Designing a nanobody against a SnoaL-like protein

The surface covered by this nanobody is a small patch of strands and loops on a SnoaL-like protein from Solirubrobacter. The target sequence may represent just one domain of that protein. All structures and binding effects described here are computed, not measured.

Target sequence: MTNDRVAVATLIARLYELLDEQRFDELDSVYADDAVLRFPNGELRGLTEVTAKARARAEQYPRMQHLNTDLRVEVDGDRAHGRSNHLAIHFEASGKRYDAGLVHHFEAARTAVGWRLVRVTGDLVWST

Starting nanobody: EVQLVESGGGLVQAGGSLRLSCVASGITSGLKWIAWYRQPPGNERDWVATIFNNRNYYADSVKGRFTVSRDNAKNTLYLQMNSLEPEDTATYYCWDGDEDIWGQGTLVTVSS

On the target, the patch comprises Arg63, Phe91, Glu92 and Gly95 in strands, and Gln22, Pro62, Ala93 and Ser94 in loops. Numbering runs sequentially along each chain, without an antibody scheme. Every substitution is in the nanobody, whose three variable loops are CDR1, CDR2 and CDR3. Each candidate is made from, and compared with, the best sequence so far, called the working design.

The first candidate, containing phenylalanine 52 to glutamine in CDR2 and aspartate 98 to arginine in CDR3, is predicted to bind the target more loosely. Neither it nor the starting nanobody can be placed reliably on the target, so contacts cannot explain the difference. Both substitutions are dropped.

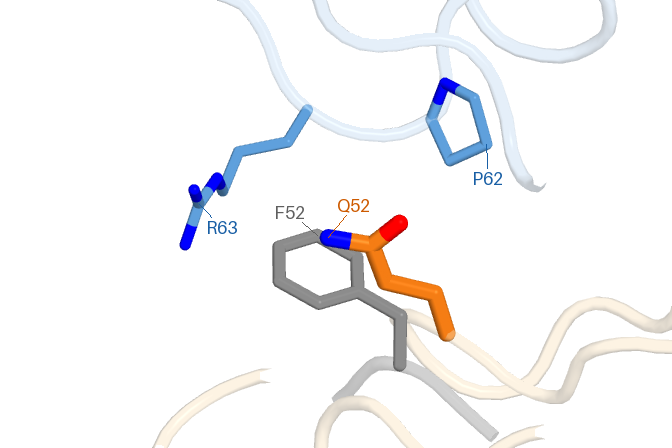
Phenylalanine 52 to glutamine, with the old side chain gray, the new one orange, and target Pro62 and Arg63 blue. The close-ups each come from a single predicted structure, whose polar contacts are dashed; only those that persist from model to model count as bonds in the text.

Relative to the working design, tyrosine 57 to isoleucine in CDR2 is expected to bind worse. An aromatic ring gives way to a smaller, branched side chain, but with the binding arrangement still uncertain, no lost contact can be identified. Tyr57 stays.

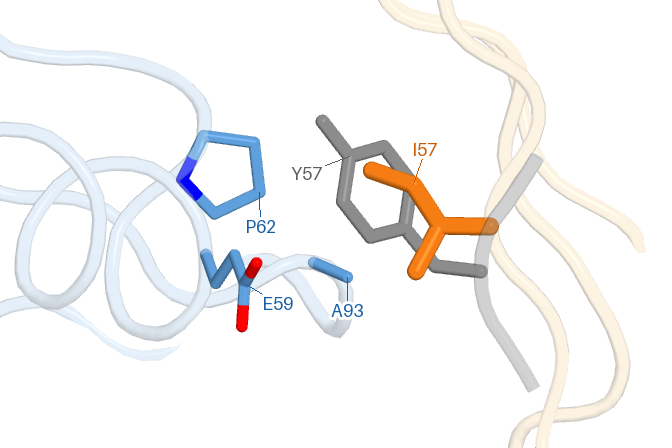
Tyrosine 57 to isoleucine, near target Glu59, Pro62 and Ala93.

Glycine 97 to valine in CDR3 seems, in the predictions, to favor complex formation strongly. The nanobody now takes up a defined position, with Val97 against target Gly95. Glycine has no side chain, so valine plausibly supplies a nonpolar surface to cover the exposed target backbone, and it may also stiffen CDR3. This becomes the working design.

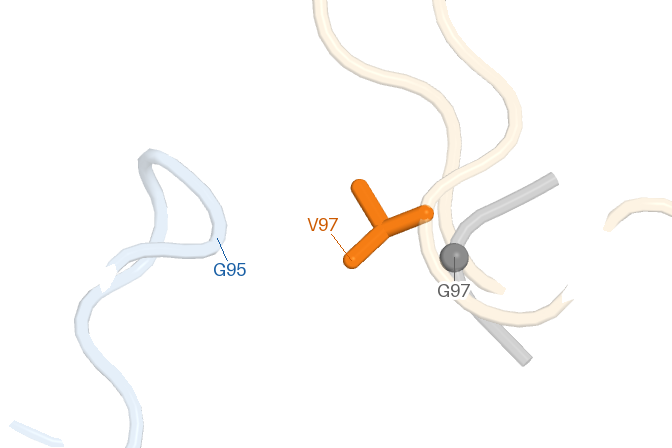
Glycine 97 to valine, beside target Gly95.

The sequence containing tryptophan 33 to tyrosine in CDR1, with tryptophan 95 to serine and aspartate 98 to tyrosine in CDR3, is predicted to bind far more loosely. In the working design, Trp33 lies against target Arg63, Phe91 and Gly95 and hydrogen-bonds to the backbone of Ala93. Nanobody Trp95 also covers target Gly95, while Asp98 forms a salt bridge with target Arg63. The candidate has no dependable placement. Lost ring surface and lost charge could both contribute, and all three substitutions are discarded.

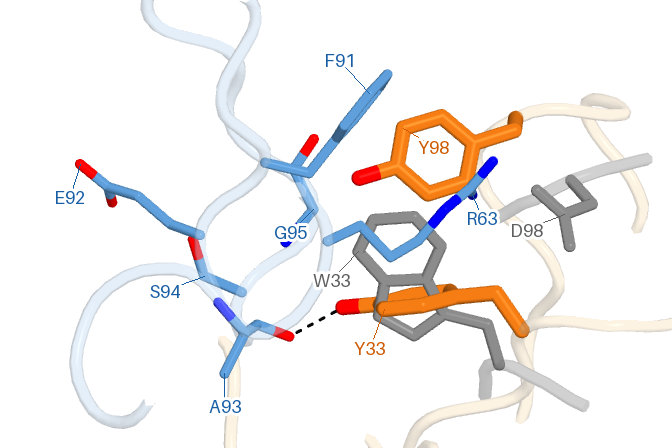
Tryptophan 33 and aspartate 98 each changed to tyrosine, near target Arg63, Phe91, Ala93 and Gly95.

A candidate combining lysine 32 to asparagine and tryptophan 33 to phenylalanine in CDR1 with glutamate 99 to arginine in CDR3 is predicted to bind better than the working design. Phe33 gives up the hydrogen bond but still meets target Arg63, Phe91 and Gly95, and nanobody Val97 now reaches Phe91 too. Positions 32 and 99 make no lasting contact before or after. The smaller ring may let the surfaces settle closer, though its effect cannot be separated from the charge changes. All three substitutions are carried forward.

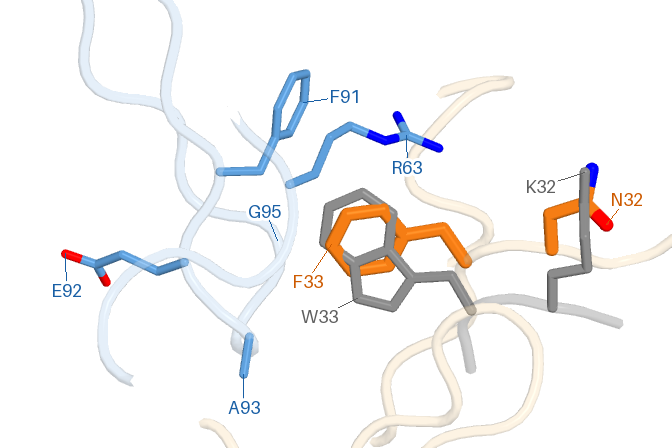
Tryptophan 33 to phenylalanine and lysine 32 to asparagine, near target Arg63, Phe91, Ala93 and Gly95.

Together, phenylalanine 33 to isoleucine and alanine 35 to serine in CDR1, plus tyrosine 57 to valine, are expected to disfavor complex formation strongly. Beforehand, Tyr57 rests on target Pro62 and Ala93, and Ala35 only grazes target Ser94. Afterward, the nanobody's position is unresolved. Removing the rings at 33 and 57 together may leave too little surface against the target, and the working design stands.

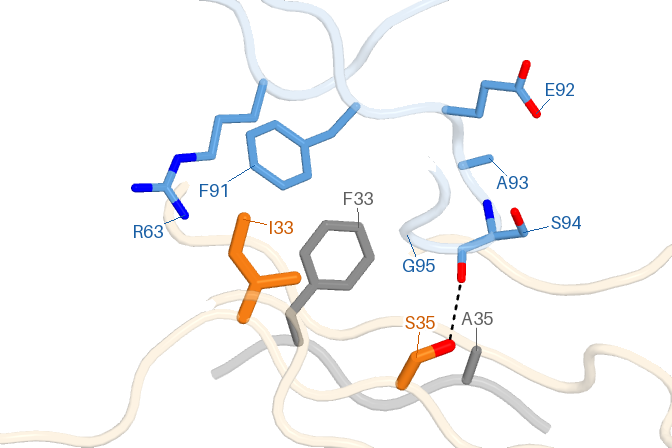
Phenylalanine 33 to isoleucine and alanine 35 to serine, near target Arg63, Phe91 and Ser94.

The sequence containing phenylalanine 33 to leucine and, in CDR2, threonine 50 to proline is predicted to bind much more loosely. Thr50 ordinarily sits against target Ala93 and hydrogen-bonds to its backbone, whereas this candidate finds no clear seat. Proline cannot donate a hydrogen bond and may distort the local backbone, while leucine lacks the flat face of Phe33. Either could be responsible, and neither is kept.

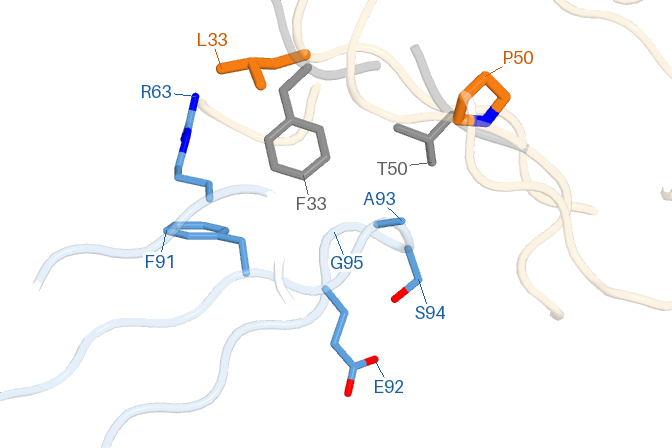
Phenylalanine 33 to leucine and threonine 50 to proline, overlaid on the earlier design's pose near target Arg63, Phe91 and Ala93.

Relative to the working design, phenylalanine 52 to tryptophan with tyrosine 57 to phenylalanine is expected to bind better. Both CDR2 positions keep their target partners: Pro62 and Arg63 for residue 52, Pro62 and Ala93 for residue 57. Nanobody Phe33 also gains contact with target Ala93. Aromatic faces suit proline rings and arginine side chains, and this pair may simply fit them more closely. Which substitution matters more is unknown, and both enter the working design.

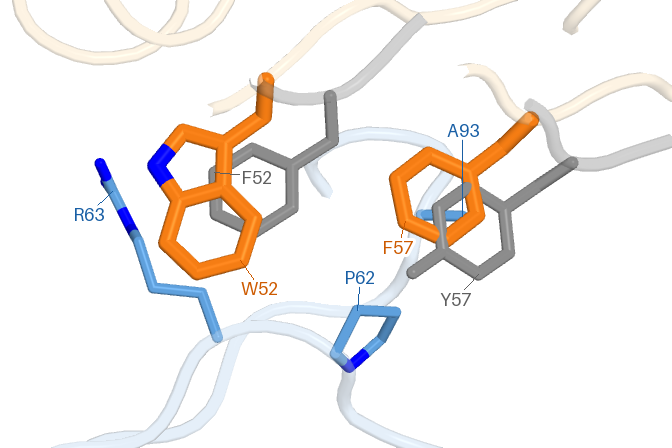
Phenylalanine 52 to tryptophan and tyrosine 57 to phenylalanine, near target Pro62, Arg63 and Ala93.

Isoleucine 34 to valine in CDR1 seems to leave modelled complex formation essentially unaffected. Neither side chain engages the target consistently, which may be why trimming one carbon matters little, even next to Phe33. Ile34 is retained.

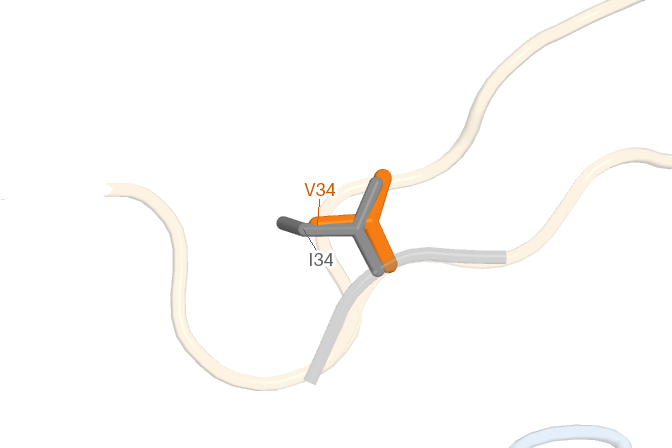
Isoleucine 34 to valine, with no target residue close enough to draw.

The sequence containing threonine 50 to tryptophan is predicted to bind far more loosely. The close fit and hydrogen bond between Thr50 and target Ala93 give way to an uncertain arrangement of the whole complex. As a lone substitution, this identifies position 50 as sensitive. A reasonable inference is that the bulky ring neither fits the space nor replaces the threonine hydroxyl. Thr50 stays.

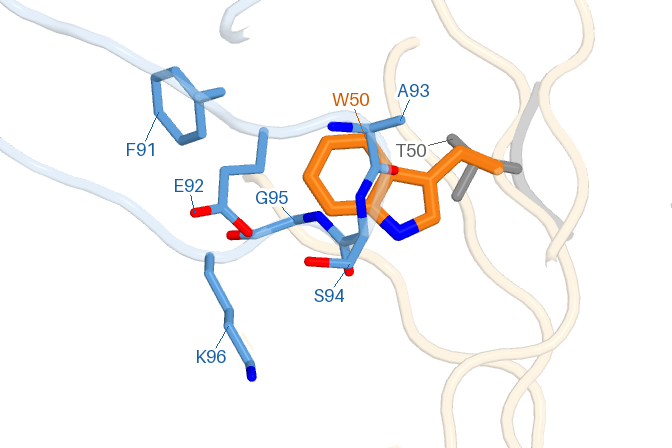
Threonine 50 to tryptophan, overlaid on the earlier design's pose near target Glu92, Ala93 and Ser94.

Compared with the working design, phenylalanine 57 to isoleucine is predicted to bind worse. Ile57 still touches target Pro62 and Ala93, so the contact partners alone do not explain the decline. Isoleucine also fares worse than tyrosine in the starting nanobody, suggesting that a flat ring serves here better than a branched hydrocarbon. Phe57 remains.

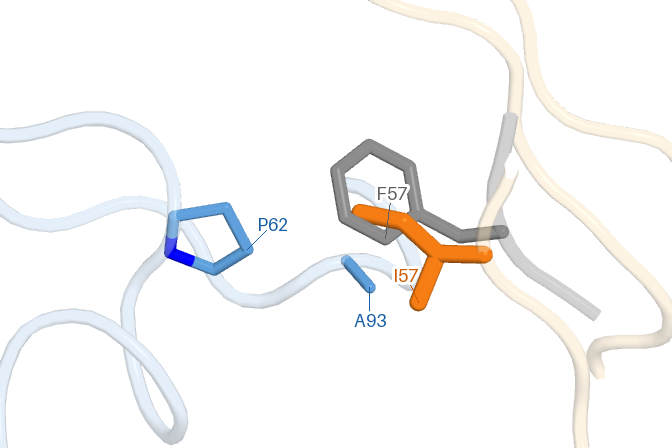
Phenylalanine 57 to isoleucine, beside target Pro62 and Ala93.

Asparagine 53 to glycine in CDR2 is expected to leave complex formation about as favorable as before. Neither residue has a persistent target partner. Nanobody Phe33 loses its contact with target Ala93, apparently at little cost, and the substitution is not adopted.

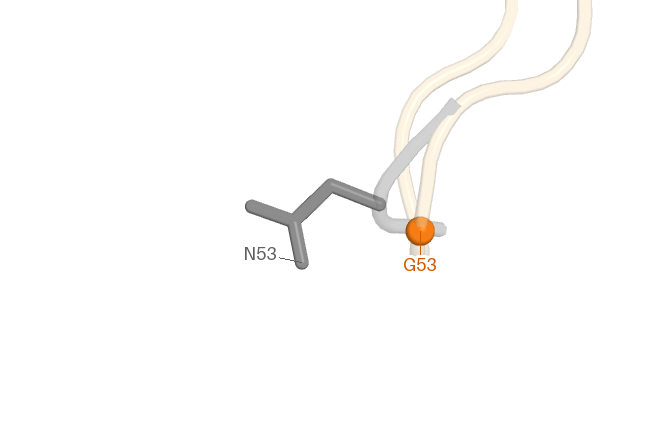
Asparagine 53 to glycine, with no target residue near enough to show.

The sequence containing both serine 29 to glycine in CDR1 and asparagine 53 to glycine is predicted to bind with roughly unchanged tightness. Neither position holds the target before or after. Elsewhere, Phe33 and Thr50 lose their packing against target Ala93, and Trp52 slips off target Pro62. Individual contacts can evidently come and go without shifting the overall prediction. The working design is unchanged.

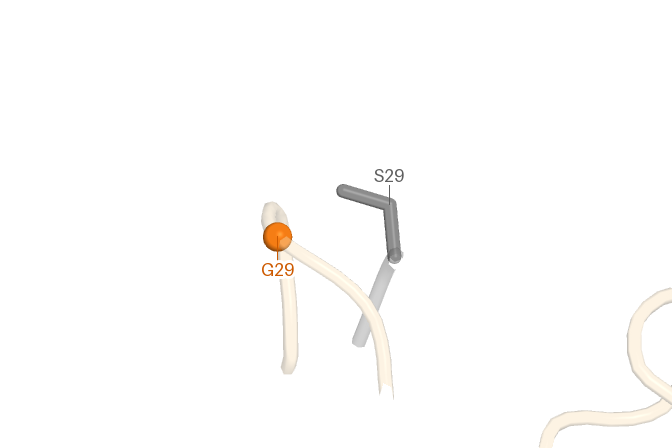
Serine 29 to glycine, with no target residue in drawing range.

Relative to the working design, phenylalanine 33 to leucine with arginine 55 to glycine in CDR2 is expected to bind much worse. Where Phe33 spans target Arg63, Phe91, Ala93 and Gly95, Leu33 merely brushes Arg63. The faint contacts of Arg55 with target Gln22 and Pro62 disappear, as does the packing of Thr50 against Ala93. Nanobody Trp52 gains contact with target Phe91 and Ala93, including a hydrogen bond to the latter's backbone, yet this does not compensate. The missing ring is a likely cause, although Gly55 may contribute. Both substitutions are rejected.

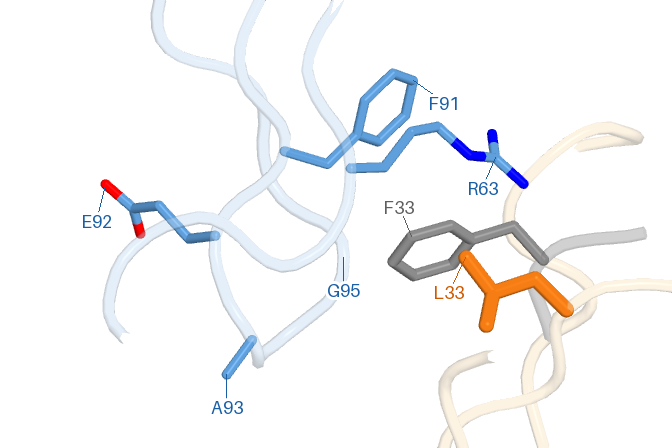
Phenylalanine 33 to leucine, near target Arg63, Phe91, Ala93 and Gly95.

Phenylalanine 33 to aspartate seems, by computation, to disfavor complex formation sharply. Asp33 forms a salt bridge with target Arg63, but the ring's broad contact is gone, and Thr50 no longer nestles against target Ala93. The lesson appears to be that a charge pair cannot repay the loss of nonpolar coverage here, perhaps because shielding a carboxylate from water is itself costly. Phe33 stays.

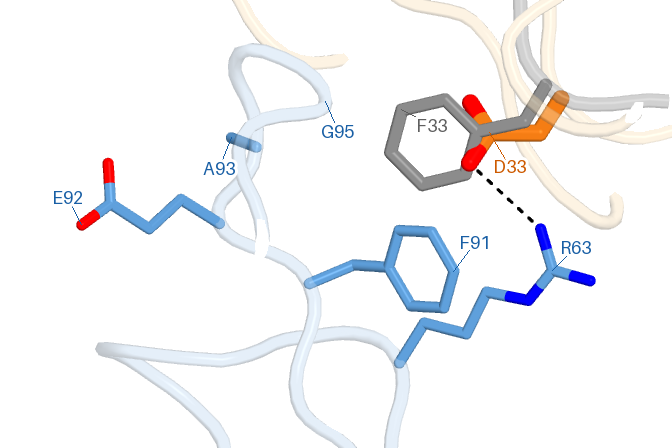
Phenylalanine 33 to aspartate, near target Arg63, Phe91, Ala93 and Gly95.

The sequence containing serine 29 to glycine alone is predicted to bind about as tightly as the working design. Position 29 again makes no sustained contact, and the loss of packing between Thr50 and target Ala93 has no evident consequence. Ser29 is kept.

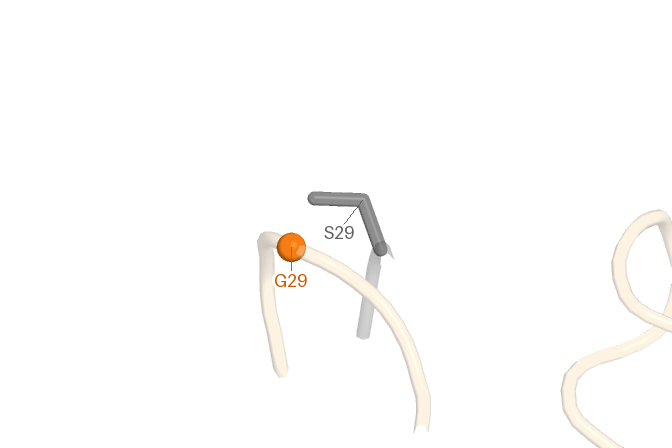
Serine 29 to glycine, with no target residue close enough to appear.

A candidate with threonine 50 to isoleucine and aspartate 98 to lysine is predicted to bind far worse than the working design. It cannot be positioned with confidence. Isoleucine lacks the hydroxyl that presumably bonds Thr50 to target Ala93, and lysine puts a positive charge where Asp98 pairs with the positive target Arg63. Both are plausible penalties, their shares are unknown, and neither substitution goes forward.

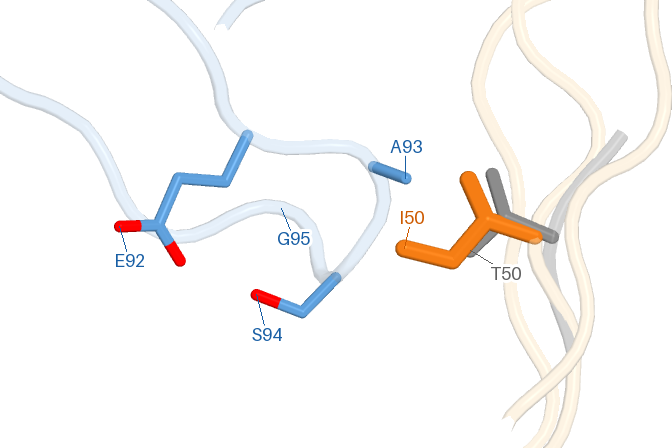
Threonine 50 to isoleucine, overlaid on the earlier design's pose near target Glu92, Ala93, Ser94 and Gly95.

Asparagine 32 to glutamine, phenylalanine 33 to leucine and arginine 55 to tyrosine are together expected to disfavor complex formation strongly. Residue 32 skims target Arg63 in either form, and Tyr55 loses the light touch of arginine on target Gln22 and Pro62. Leu33 keeps target Arg63 and Phe91 but no longer covers Ala93 or Gly95. This fits a preference for a ring at 33, although leucine is never tested alone. The candidate is set aside.

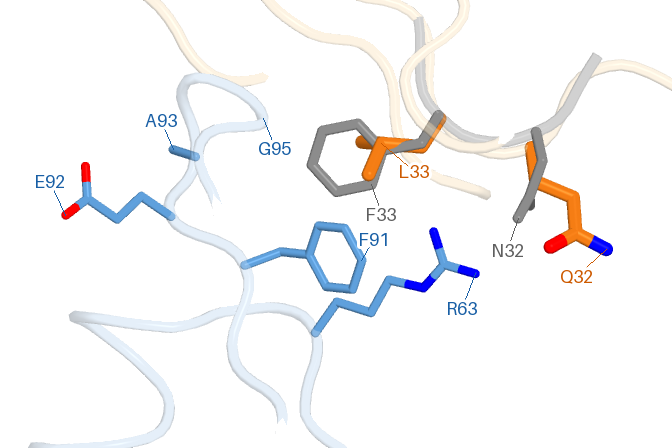
Phenylalanine 33 to leucine and asparagine 32 to glutamine, near target Arg63, Phe91, Ala93 and Gly95.

The best design overall carries lysine 32 to asparagine, tryptophan 33 to phenylalanine, phenylalanine 52 to tryptophan, tyrosine 57 to phenylalanine, glycine 97 to valine and glutamate 99 to arginine. It is predicted to bind far better than the starting nanobody, with moderate confidence in the modelled interface.

Final nanobody: EVQLVESGGGLVQAGGSLRLSCVASGITSGLNFIAWYRQPPGNERDWVATIWNNRNFYADSVKGRFTVSRDNAKNTLYLQMNSLEPEDTATYYCWDVDRDIWGQGTLVTVSS

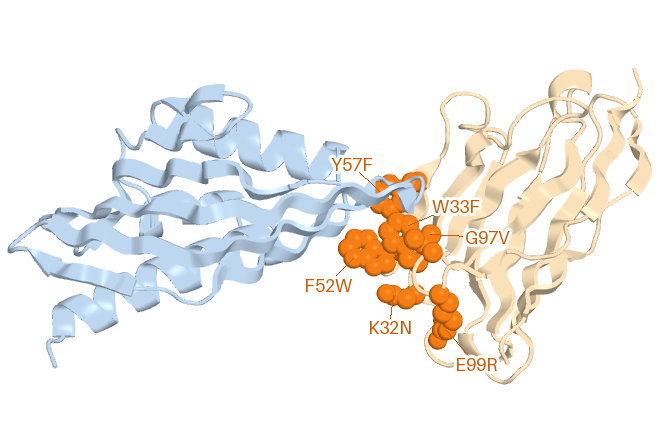
The whole final complex, with the target pale blue, the nanobody pale orange, and side chains that differ from the start as orange spheres.

Against this target, the predictions favor a binder that lays aromatic and nonpolar side chains over Pro62, Arg63 and the stretch from Phe91 to Gly95. On the nanobody, that means phenylalanine at 33, rings at 52 and 57, and valine at 97, the one substitution that brings a large predicted gain on its own. Trp95 helps cover target Gly95, and framework Trp47 rests on target Ala93 and Ser94.

The favored polar contacts run from the compact Thr50 to the backbone of target Ala93, from the acidic Asp98 to target Arg63, and from framework Tyr37 to the backbone of target Ser94. The framework residues are never varied, and Trp95 and Asp98 change only alongside other positions, so their importance is less certain.

The predictions argue against aspartate at 33, a bulky ring at 50 and isoleucine at 57. More tentatively, they discourage branched hydrocarbons at 33, losing the hydroxyl at 50 and removing the negative charge at 98. The small substitutions tried at 29, 34 and 53, which lack regular contact with the target, offer no expected gain.